User: A phenylalanine in a surface loop stands out at this site on a Dyadobacter toxin of the RelE/ParE family, from a type II toxin-antitoxin system. What makes a nanobody better against it?

Target: MARINWSEEARQDLDTIFLRLNSESLSYSKKWINDVFSKIELLEKFPNMGRTVPETRLTSIREILVGKYRVIYNVAKNNVIEIMAIRHSLRPLSEF

Starting nanobody: DVQLVESGGGLVQAGGSLRLSCAASGFTIGDYNMYWGRQAPGKGREWVSFINEEGDNTAYASSVKGRFTISRDNAKNTLYLQMNNLKPEDTALYYCAKDGDYGPSSSLFSWGQGTQVTVSS

This is the structural model for those sequences.
Amino acid sequence: MARINWSEEARQDLDTIFLRLNSESLSYSKKWINDVFSKIELLEKFPNMGRTVPETRLTSIREILVGKYRVIYNVAKNNVIEIMAIRHSLRPLSEF
Amino acid sequence: DVQLVESGGGLVQAGGSLRLSCAASGFTIGDYNMYWGRQAPGKGREWVSFINEEGDNTAYASSVKGRFTISRDNAKNTLYLQMNNLKPEDTALYYCAKDGDYGPSSSLFSWGQGTQVTVSS
């Protein structure tokens, strides 16, 4: 199974999104955070399950969806997955 | 309404083969990643295999790699699992899944009811 590393940006994204969702619904914010970690467990099993991110033009950069959010990750060497960012599905990745 | 109906299970001797089917209705499987999972008696669910929308990206649990082949026929809205060289450890309820739909009340995955595979020694 792959090892998961979270970037500082992705950790901040997770916190920001949780607080935003929590302001509307505590139950949904809790569901969403649980779904993120459940989908990451699947990602540990199948690192290449995500689709490539077309904005980046980088084939190692992939995404999975959880609710309205894209979890952007990189499949690195030595069976490592780097969680890079979490973005709303309708927002472009201007830095990539 | 989304439905996933598995078939093709049964009793088979060790070393034998089975082909499972998962018939989908209420959605177009070509739009989704699809999965096979299994649950052995007294154990939790485990993921068995993954296939992307077009069928060109597949993955397998290490315990079944080289023996099982996932495939899809998007025109028939059907997912398959070819299981060769079956072992008693493969005895489980096998179910297919799709990524759940978007929304606050949606499950992360949609699951079928499953088909039983029993492998005798």
């Amino acid at each position: 199974m792959a090892r998961i590393n979270w970037s500082e940006e992705a950790r901040q994204d997770l916190d920001t999104i949780f607080l935003r969702l929590n302001s509307e619904s505590l139950s949904y914010s809790k569901k969403w955070i649980n779904d993120v970690f459940s989908k990451i467990e699947l990602l540990e099993k199948f690192p290449n399950m995500g689709r490539t991110v077309p904005e980046t033009r980088l084939t190692s950069i992939r995404e999975i969806l959880v609710g309205k959010y894209r979890v952007i990750y990189n499949v690195a060497k030595n069976n490592v997955i780097e969680i890079m960012a979490i973005r709303h599905s309708l927002r472009p990745l201007s830095e990539f | 309404d989304v439905q996933l109906v598995e078939s093709g299970g049964g009793l088979v001797q060790a070393g034998g083969s089975l082909r499972l089917s998962c018939a989908a209705s209420g959605f177009t499987i070509g739009d989704y990643n699809m999965y096979w999972g299994r649950q052995a008696p007294g154990k939790g669910r485990e993921w068995v295999s993954f296939i992307n929308e077009e069928g060109d990206n597949t993955a397998y649990a290490s315990s079944v790699k080289g023996r099982f082949t996932i495939s899809r026929d998007n025109a028939k809205n059907t997912l398959y699992l070819q299981m060769n060289n079956l072992k008693p450890e493969d005895t489980a309820l096998y179910y297919c899944a799709k990524d759940g739909d978007y929304g606050p009340s949606s499950s992360l995955f949609s699951w079928g009811q499953g088909t039983q595979v029993t492998v005798s020694s």

Expert: That residue is the target's F46, with each chain numbered sequentially. The nanobody's Y35, W47, F50 and A59 cover the patch it forms with L42 and M49, while CDR3 lies along the target helix bearing Y28, K31, D35 and K39. All structures and binding effects here are computed, and none is measured.

User: The first round changes the nanobody from N to Y at position 33, in CDR1, and S to D at position 105, in CDR3. What happens?

Expert: The predicted effect is positive, and this becomes the running best. N33 only grazes the target's M49, whereas Y33 rests against it and hydrogen-bonds to its backbone. Neither residue at 105 holds a lasting contact. The tyrosine, whose ring suits a methionine neighbour, is the likelier contributor, but the replacements are not tested separately.

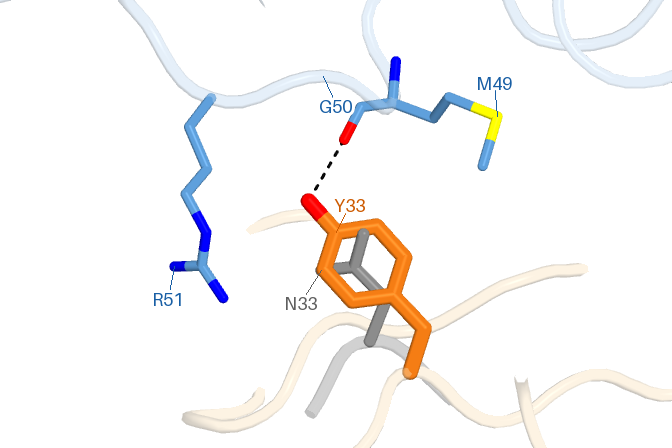
N to Y at position 33, with the old side chain gray, the new one orange and target residues M49, G50 and R51 blue. Throughout, dashed lines are the polar contacts of just the one model drawn; only those that persist from model to model count as bonds in the text.

User: What about F to L at position 109, in CDR3?

Expert: It is expected to reduce affinity greatly. F109 sits against the target's L42, and with leucine the complex cannot be modelled reliably. Leucine is also hydrophobic, so the ring's reach or shape probably matters.

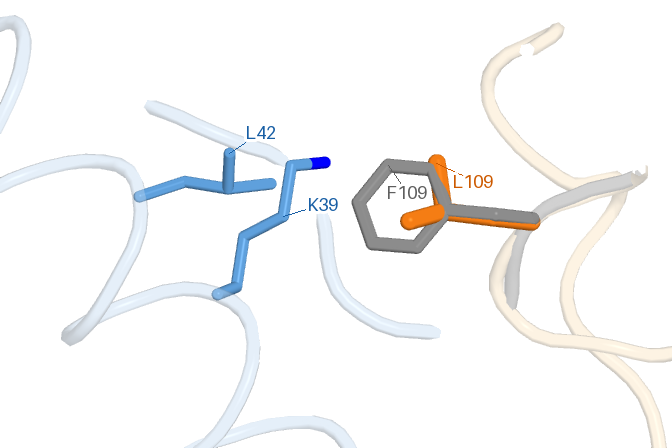
F to L at position 109, with target residues K39 and L42.

User: And next door, L to V at position 108?

Expert: The predicted effect is neutral, so the running best keeps leucine. L108 lies against the target's D35 and K39, while valine touches D35 and S38. A smaller branched side chain apparently finds a comparable seat on the helix.

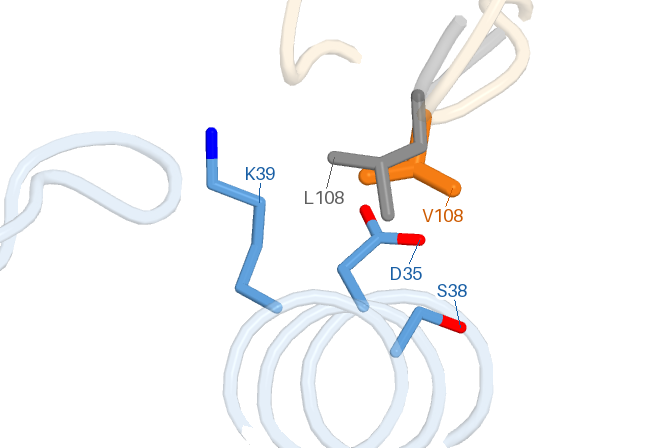
L to V at position 108, with target residues D35, S38 and K39.

User: Suppose CDR3 takes G to L at position 103 together with F to L at position 109.

Expert: The predicted effect is strongly negative. In the running best, G103 hydrogen-bonds through its backbone to the target's K31 and F109 meets the target's L42; the variant has no dependable placement. The replacement at 109 is damaging alone, so this round says little about 103.

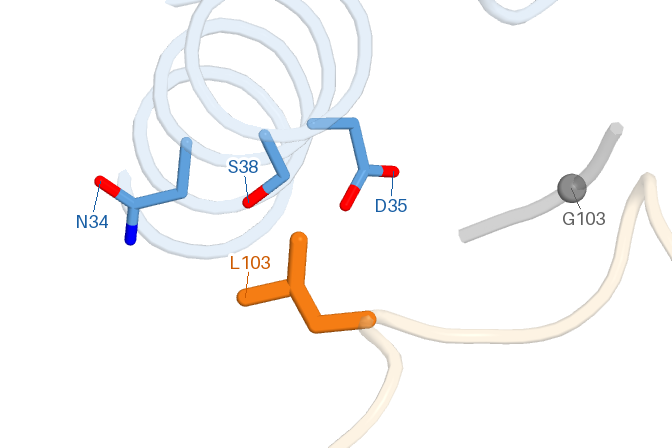
G to L at position 103, laid onto the earlier design's pose, with target residues N34, D35 and S38.

User: How about F to R at position 50, in CDR2, with G to R at position 103?

Expert: Together they are expected to reduce affinity sharply. F50 covers the target's F46 and M49, and G103 bonds to its K31, but with the arginines no convincing complex emerges. Charge on the hydrophobic patch or crowding at the helix could be responsible.

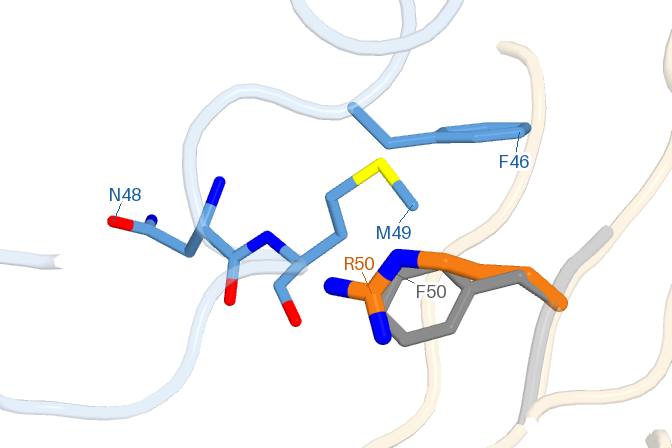
F to R at position 50, laid onto the earlier design's pose, with target residues F46, N48 and M49.

User: What does D to S at position 99, in CDR3, do?

Expert: It has a large negative predicted effect. D99 forms a salt bridge with the target's K39, and the serine variant cannot be placed with confidence. Short and uncharged, serine presumably cannot stand in as the lysine's partner.

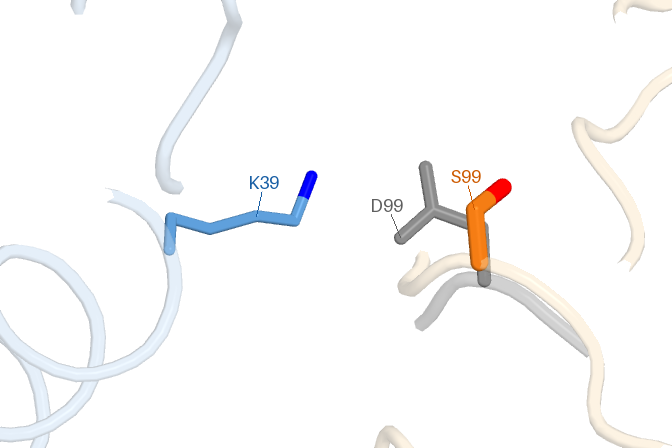
D to S at position 99, laid onto the earlier design's pose, with target residue K39.

User: And Y to G at position 102, in the same loop?

Expert: This is expected to enhance affinity, and it joins the running best. Y102 leans on the target's L65, V66 and G67, whereas glycine only brushes its Y28, K31, D35 and G67. Meanwhile the nanobody's F109 gains contact with the target's K39. Removing the ring may let CDR3 settle better against the helix.

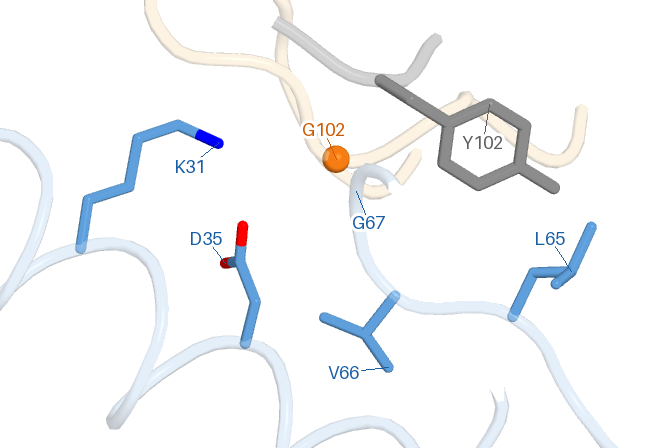
Y to G at position 102, with target residues K31, D35, L65, V66 and G67.

User: What follows from L to P at position 108?

Expert: The predicted effect is strongly negative. Proline touches the target's D35 and K39 just as leucine does, so the contacts do not explain it. Its ring restricts the backbone and removes an amide hydrogen, which may strain the loop here.

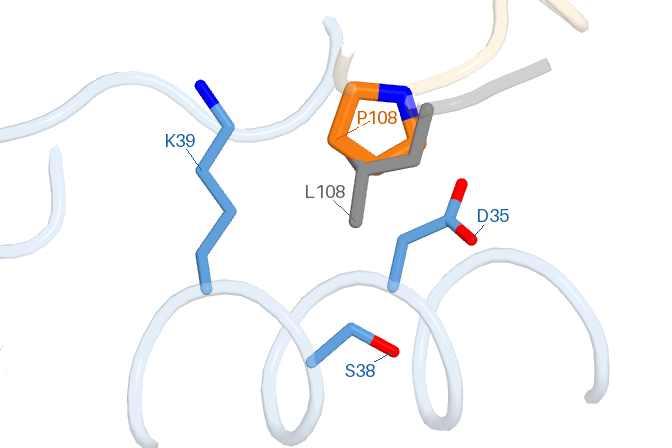
L to P at position 108, with target residues D35, S38 and K39.

User: Back in CDR1, what about Y to E at position 33?

Expert: That is expected to reduce affinity greatly. Y33 lies against the target's M49 and bonds to its backbone, while glutamate leaves the binding arrangement uncertain. A carboxylate is probably a poor substitute for an aromatic face beside methionine.

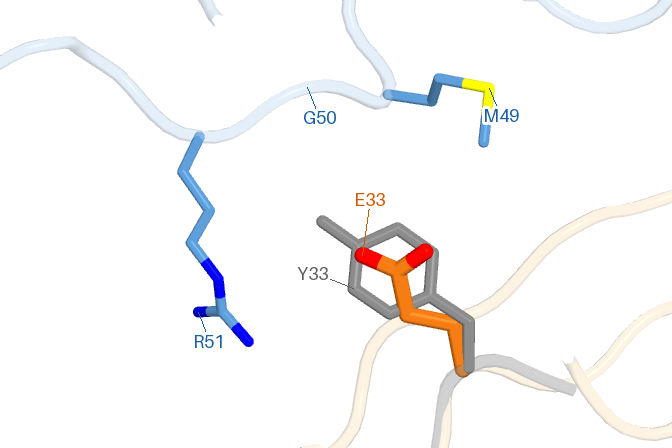
Y to E at position 33, laid onto the earlier design's pose, with target residues M49, G50 and R51.

User: How does T to N at position 28, in CDR1, fare alongside L to P at position 108?

Expert: The pair's predicted effect is very negative. The nanobody's position 28 makes no stable contact either way. Proline keeps leucine's contact with the target's D35 but loses K39, and its showing alone is enough to account for this result.

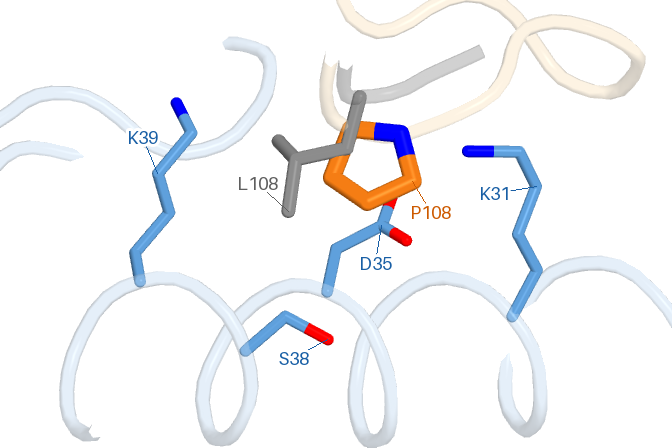
L to P at position 108, with target residues K31, D35, S38 and K39.

User: And L to W at position 108?

Expert: Tryptophan is expected to reduce affinity severely. Leucine fits against the target's D35 and K39, but this variant yields no trustworthy bound structure. The indole may be too bulky for a space that accepts leucine or valine.

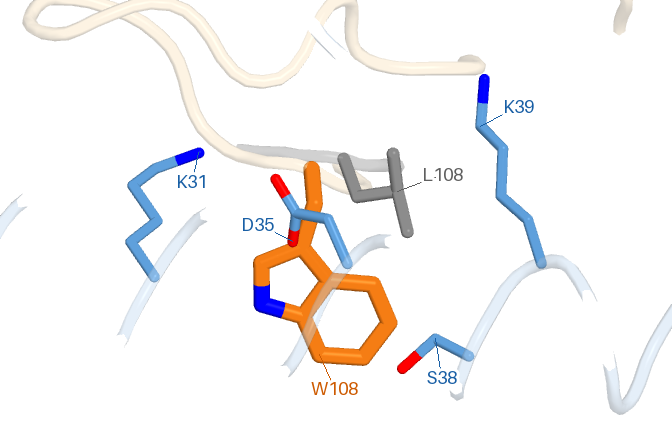
L to W at position 108, with target residues K31, D35, S38 and K39.

User: What about S to P at position 107, also in CDR3?

Expert: The predicted effect is positive, and P107 is carried into the running best. Neither serine nor proline touches the target consistently, so contacts offer no explanation. Proline here might stiffen the loop in a shape suited to binding.

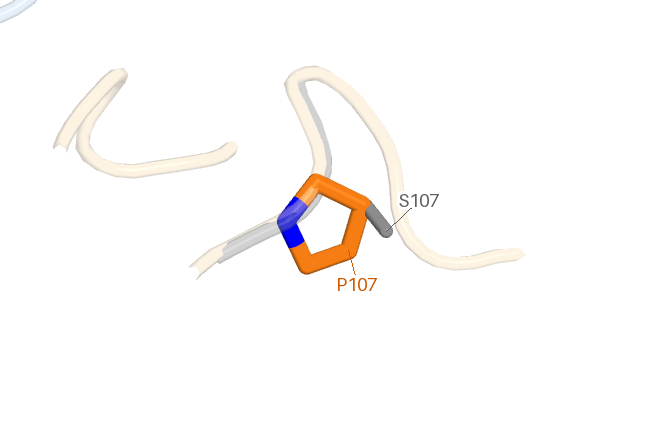
S to P at position 107, with no target residue close enough to draw.

User: How does D to E at position 99 compare?

Expert: It is expected to reduce affinity, so aspartate stays. Glutamate retains the salt bridge to the target's K39 and also presses against that lysine, but the nanobody's F109 loses its own contact with it. The extra methylene may disturb how these side chains fit together.

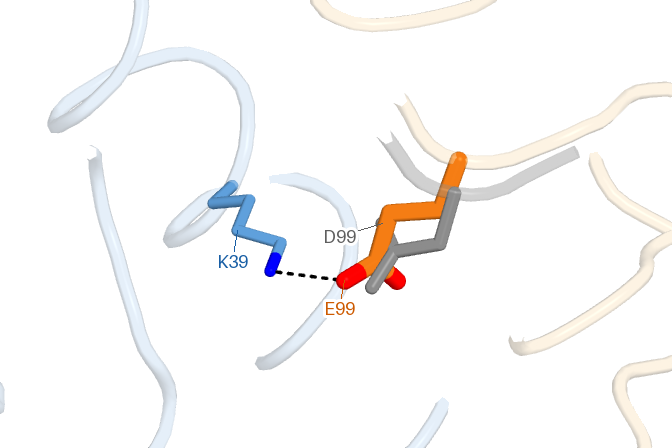
D to E at position 99, with target residue K39.

User: With P107 in place, what does L to P at position 108 do?

Expert: Its predicted effect is again strongly negative. Contact shifts from the target's D35 and K39 to D35 and S38. Valine makes that same shift harmlessly, which suggests the trouble lies in proline's backbone constraints.

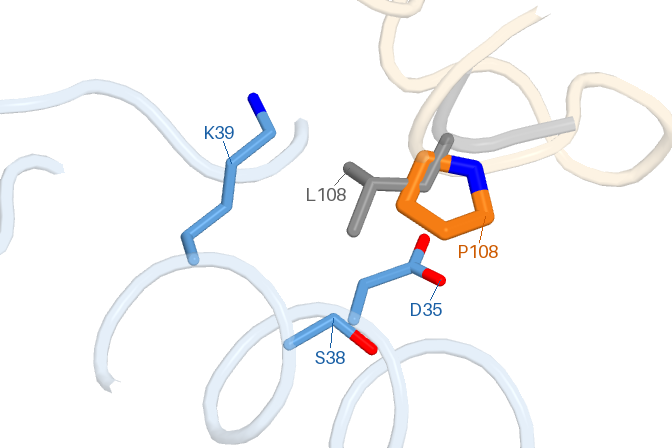
L to P at position 108, with target residues D35, S38 and K39.

User: And S to N at position 106, in CDR3?

Expert: Affinity is expected to stay about the same, and the running best keeps serine. Both residues hydrogen-bond to the target's K31 through their backbone, which probably explains why the swap matters little.

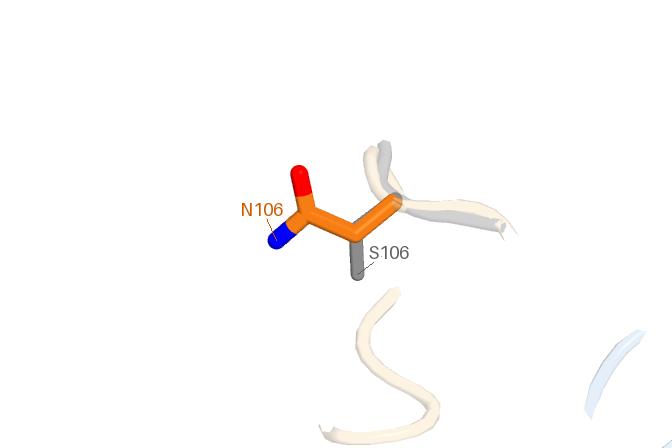
S to N at position 106, with no target residue close enough to draw.

User: What about G to I at position 103?

Expert: The predicted effect is large and negative. Glycine's backbone bond to the target's K31 disappears, and isoleucine finds no lasting contact. The neighbouring G102 also loses a backbone hydrogen bond that it makes to the target's Y28 in the running best. A bulky, branched residue probably prevents this stretch from hugging the helix.

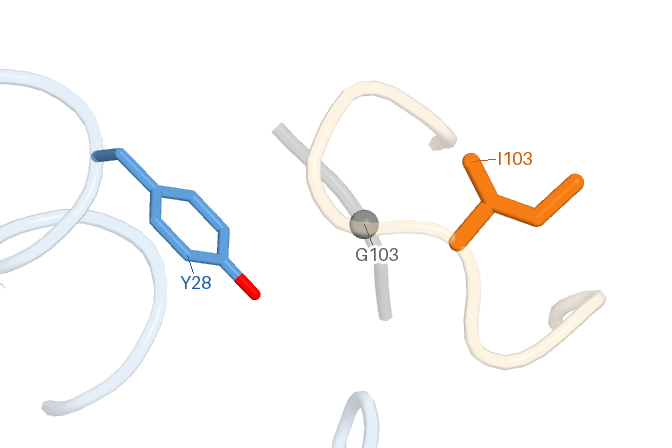
G to I at position 103, with target residue Y28.

User: How does F to L at position 109 fare in the current running best?

Expert: It is still expected to reduce affinity greatly. F109 now spans the target's K39 and L42, and leucine holds on to neither. That supports the idea that the ring is needed to reach the helix.

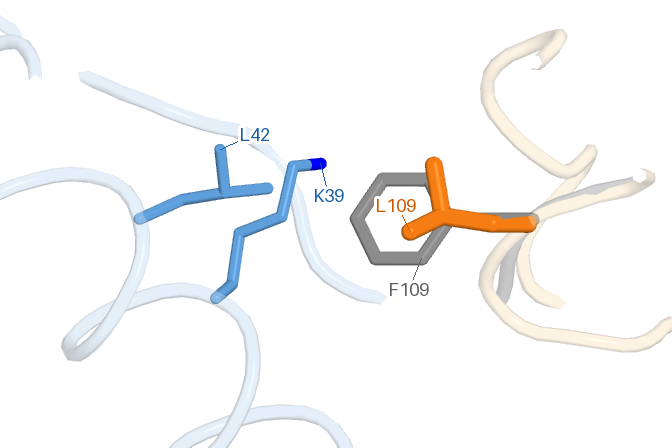
F to L at position 109, with target residues K39 and L42.

User: Suppose CDR3 takes D to A at position 101 and G to S at position 102.

Expert: The predicted effect is negative. D101 shares a backbone-to-backbone hydrogen bond with the target's G67, which alanine loses. S102 keeps glycine's bond to the target's Y28, adds a hydrogen bond to its D35, and rests against D35 and V66. Added contacts therefore do not guarantee a gain, though either replacement could be at fault.

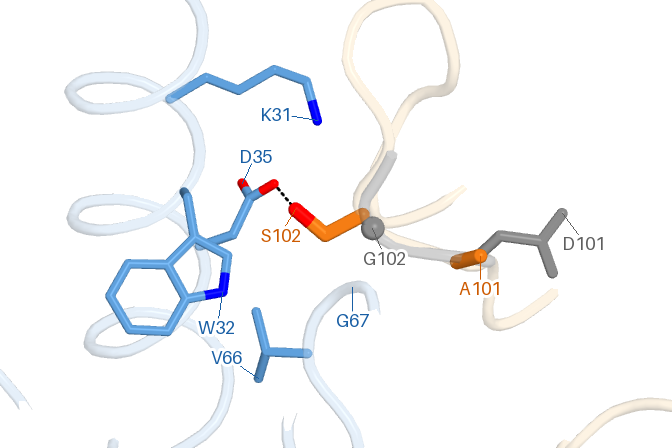
D to A at position 101 and G to S at position 102, with target residues K31, W32, D35, V66 and G67.

User: And Y to F at position 35, in CDR1?

Expert: The predicted effect is neutral, so tyrosine stays. Both rings lie against the target's L42 and M49, and phenylalanine also touches its F46. The hydroxyl seems dispensable on this hydrophobic patch.

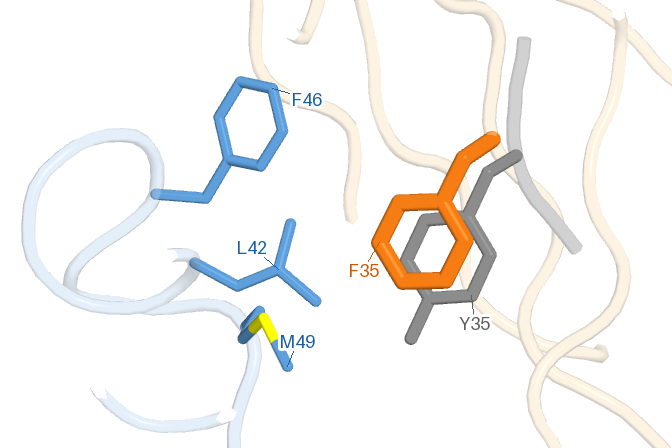
Y to F at position 35, with target residues L42, F46 and M49.

User: Which design is best overall?

Expert: It combines N to Y at position 33, Y to G at position 102, S to D at position 105 and S to P at position 107. Together these are expected to enhance affinity greatly over the start, with moderate confidence in the modelled interface.

Its sequence: DVQLVESGGGLVQAGGSLRLSCAASGFTIGDYYMYWGRQAPGKGREWVSFINEEGDNTAYASSVKGRFTISRDNAKNTLYLQMNNLKPEDTALYYCAKDGDGGPDSPLFSWGQGTQVTVSS

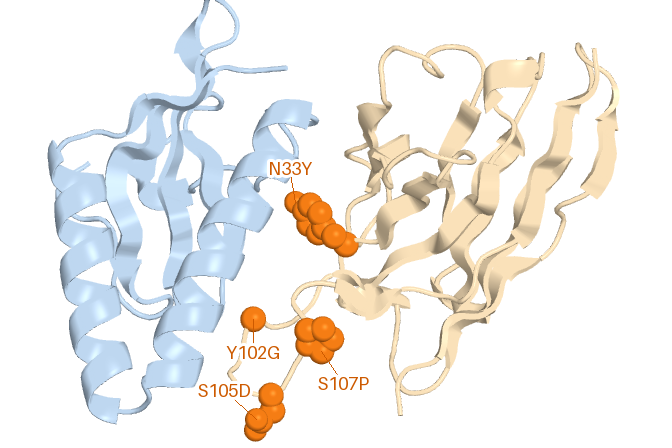
The whole final complex, with the target pale blue, the nanobody pale orange and side chains that differ from the start as orange spheres.

User: So what does this target want from a binder?

Expert: The predictions favor aromatic cover over the target's L42, F46 and M49: tyrosine at nanobody position 33, tyrosine or phenylalanine at 35, and phenylalanine at 109, alongside W47 and F50. For the target's K39, they favor aspartate at 99, where both charge and length seem to count. The nanobody's E53 pairs with the target's R51, and N57 bonds to the backbone of the target's N48, though neither is varied.

Along the target helix, the predictions favor glycines at nanobody positions 102 and 103, whose backbones bond to the target's Y28 and K31, with proline at 107 and leucine or valine at 108. They disfavor glutamate at 33, serine or glutamate at 99, bulk at 103, proline or tryptophan at 108, and leucine at 109.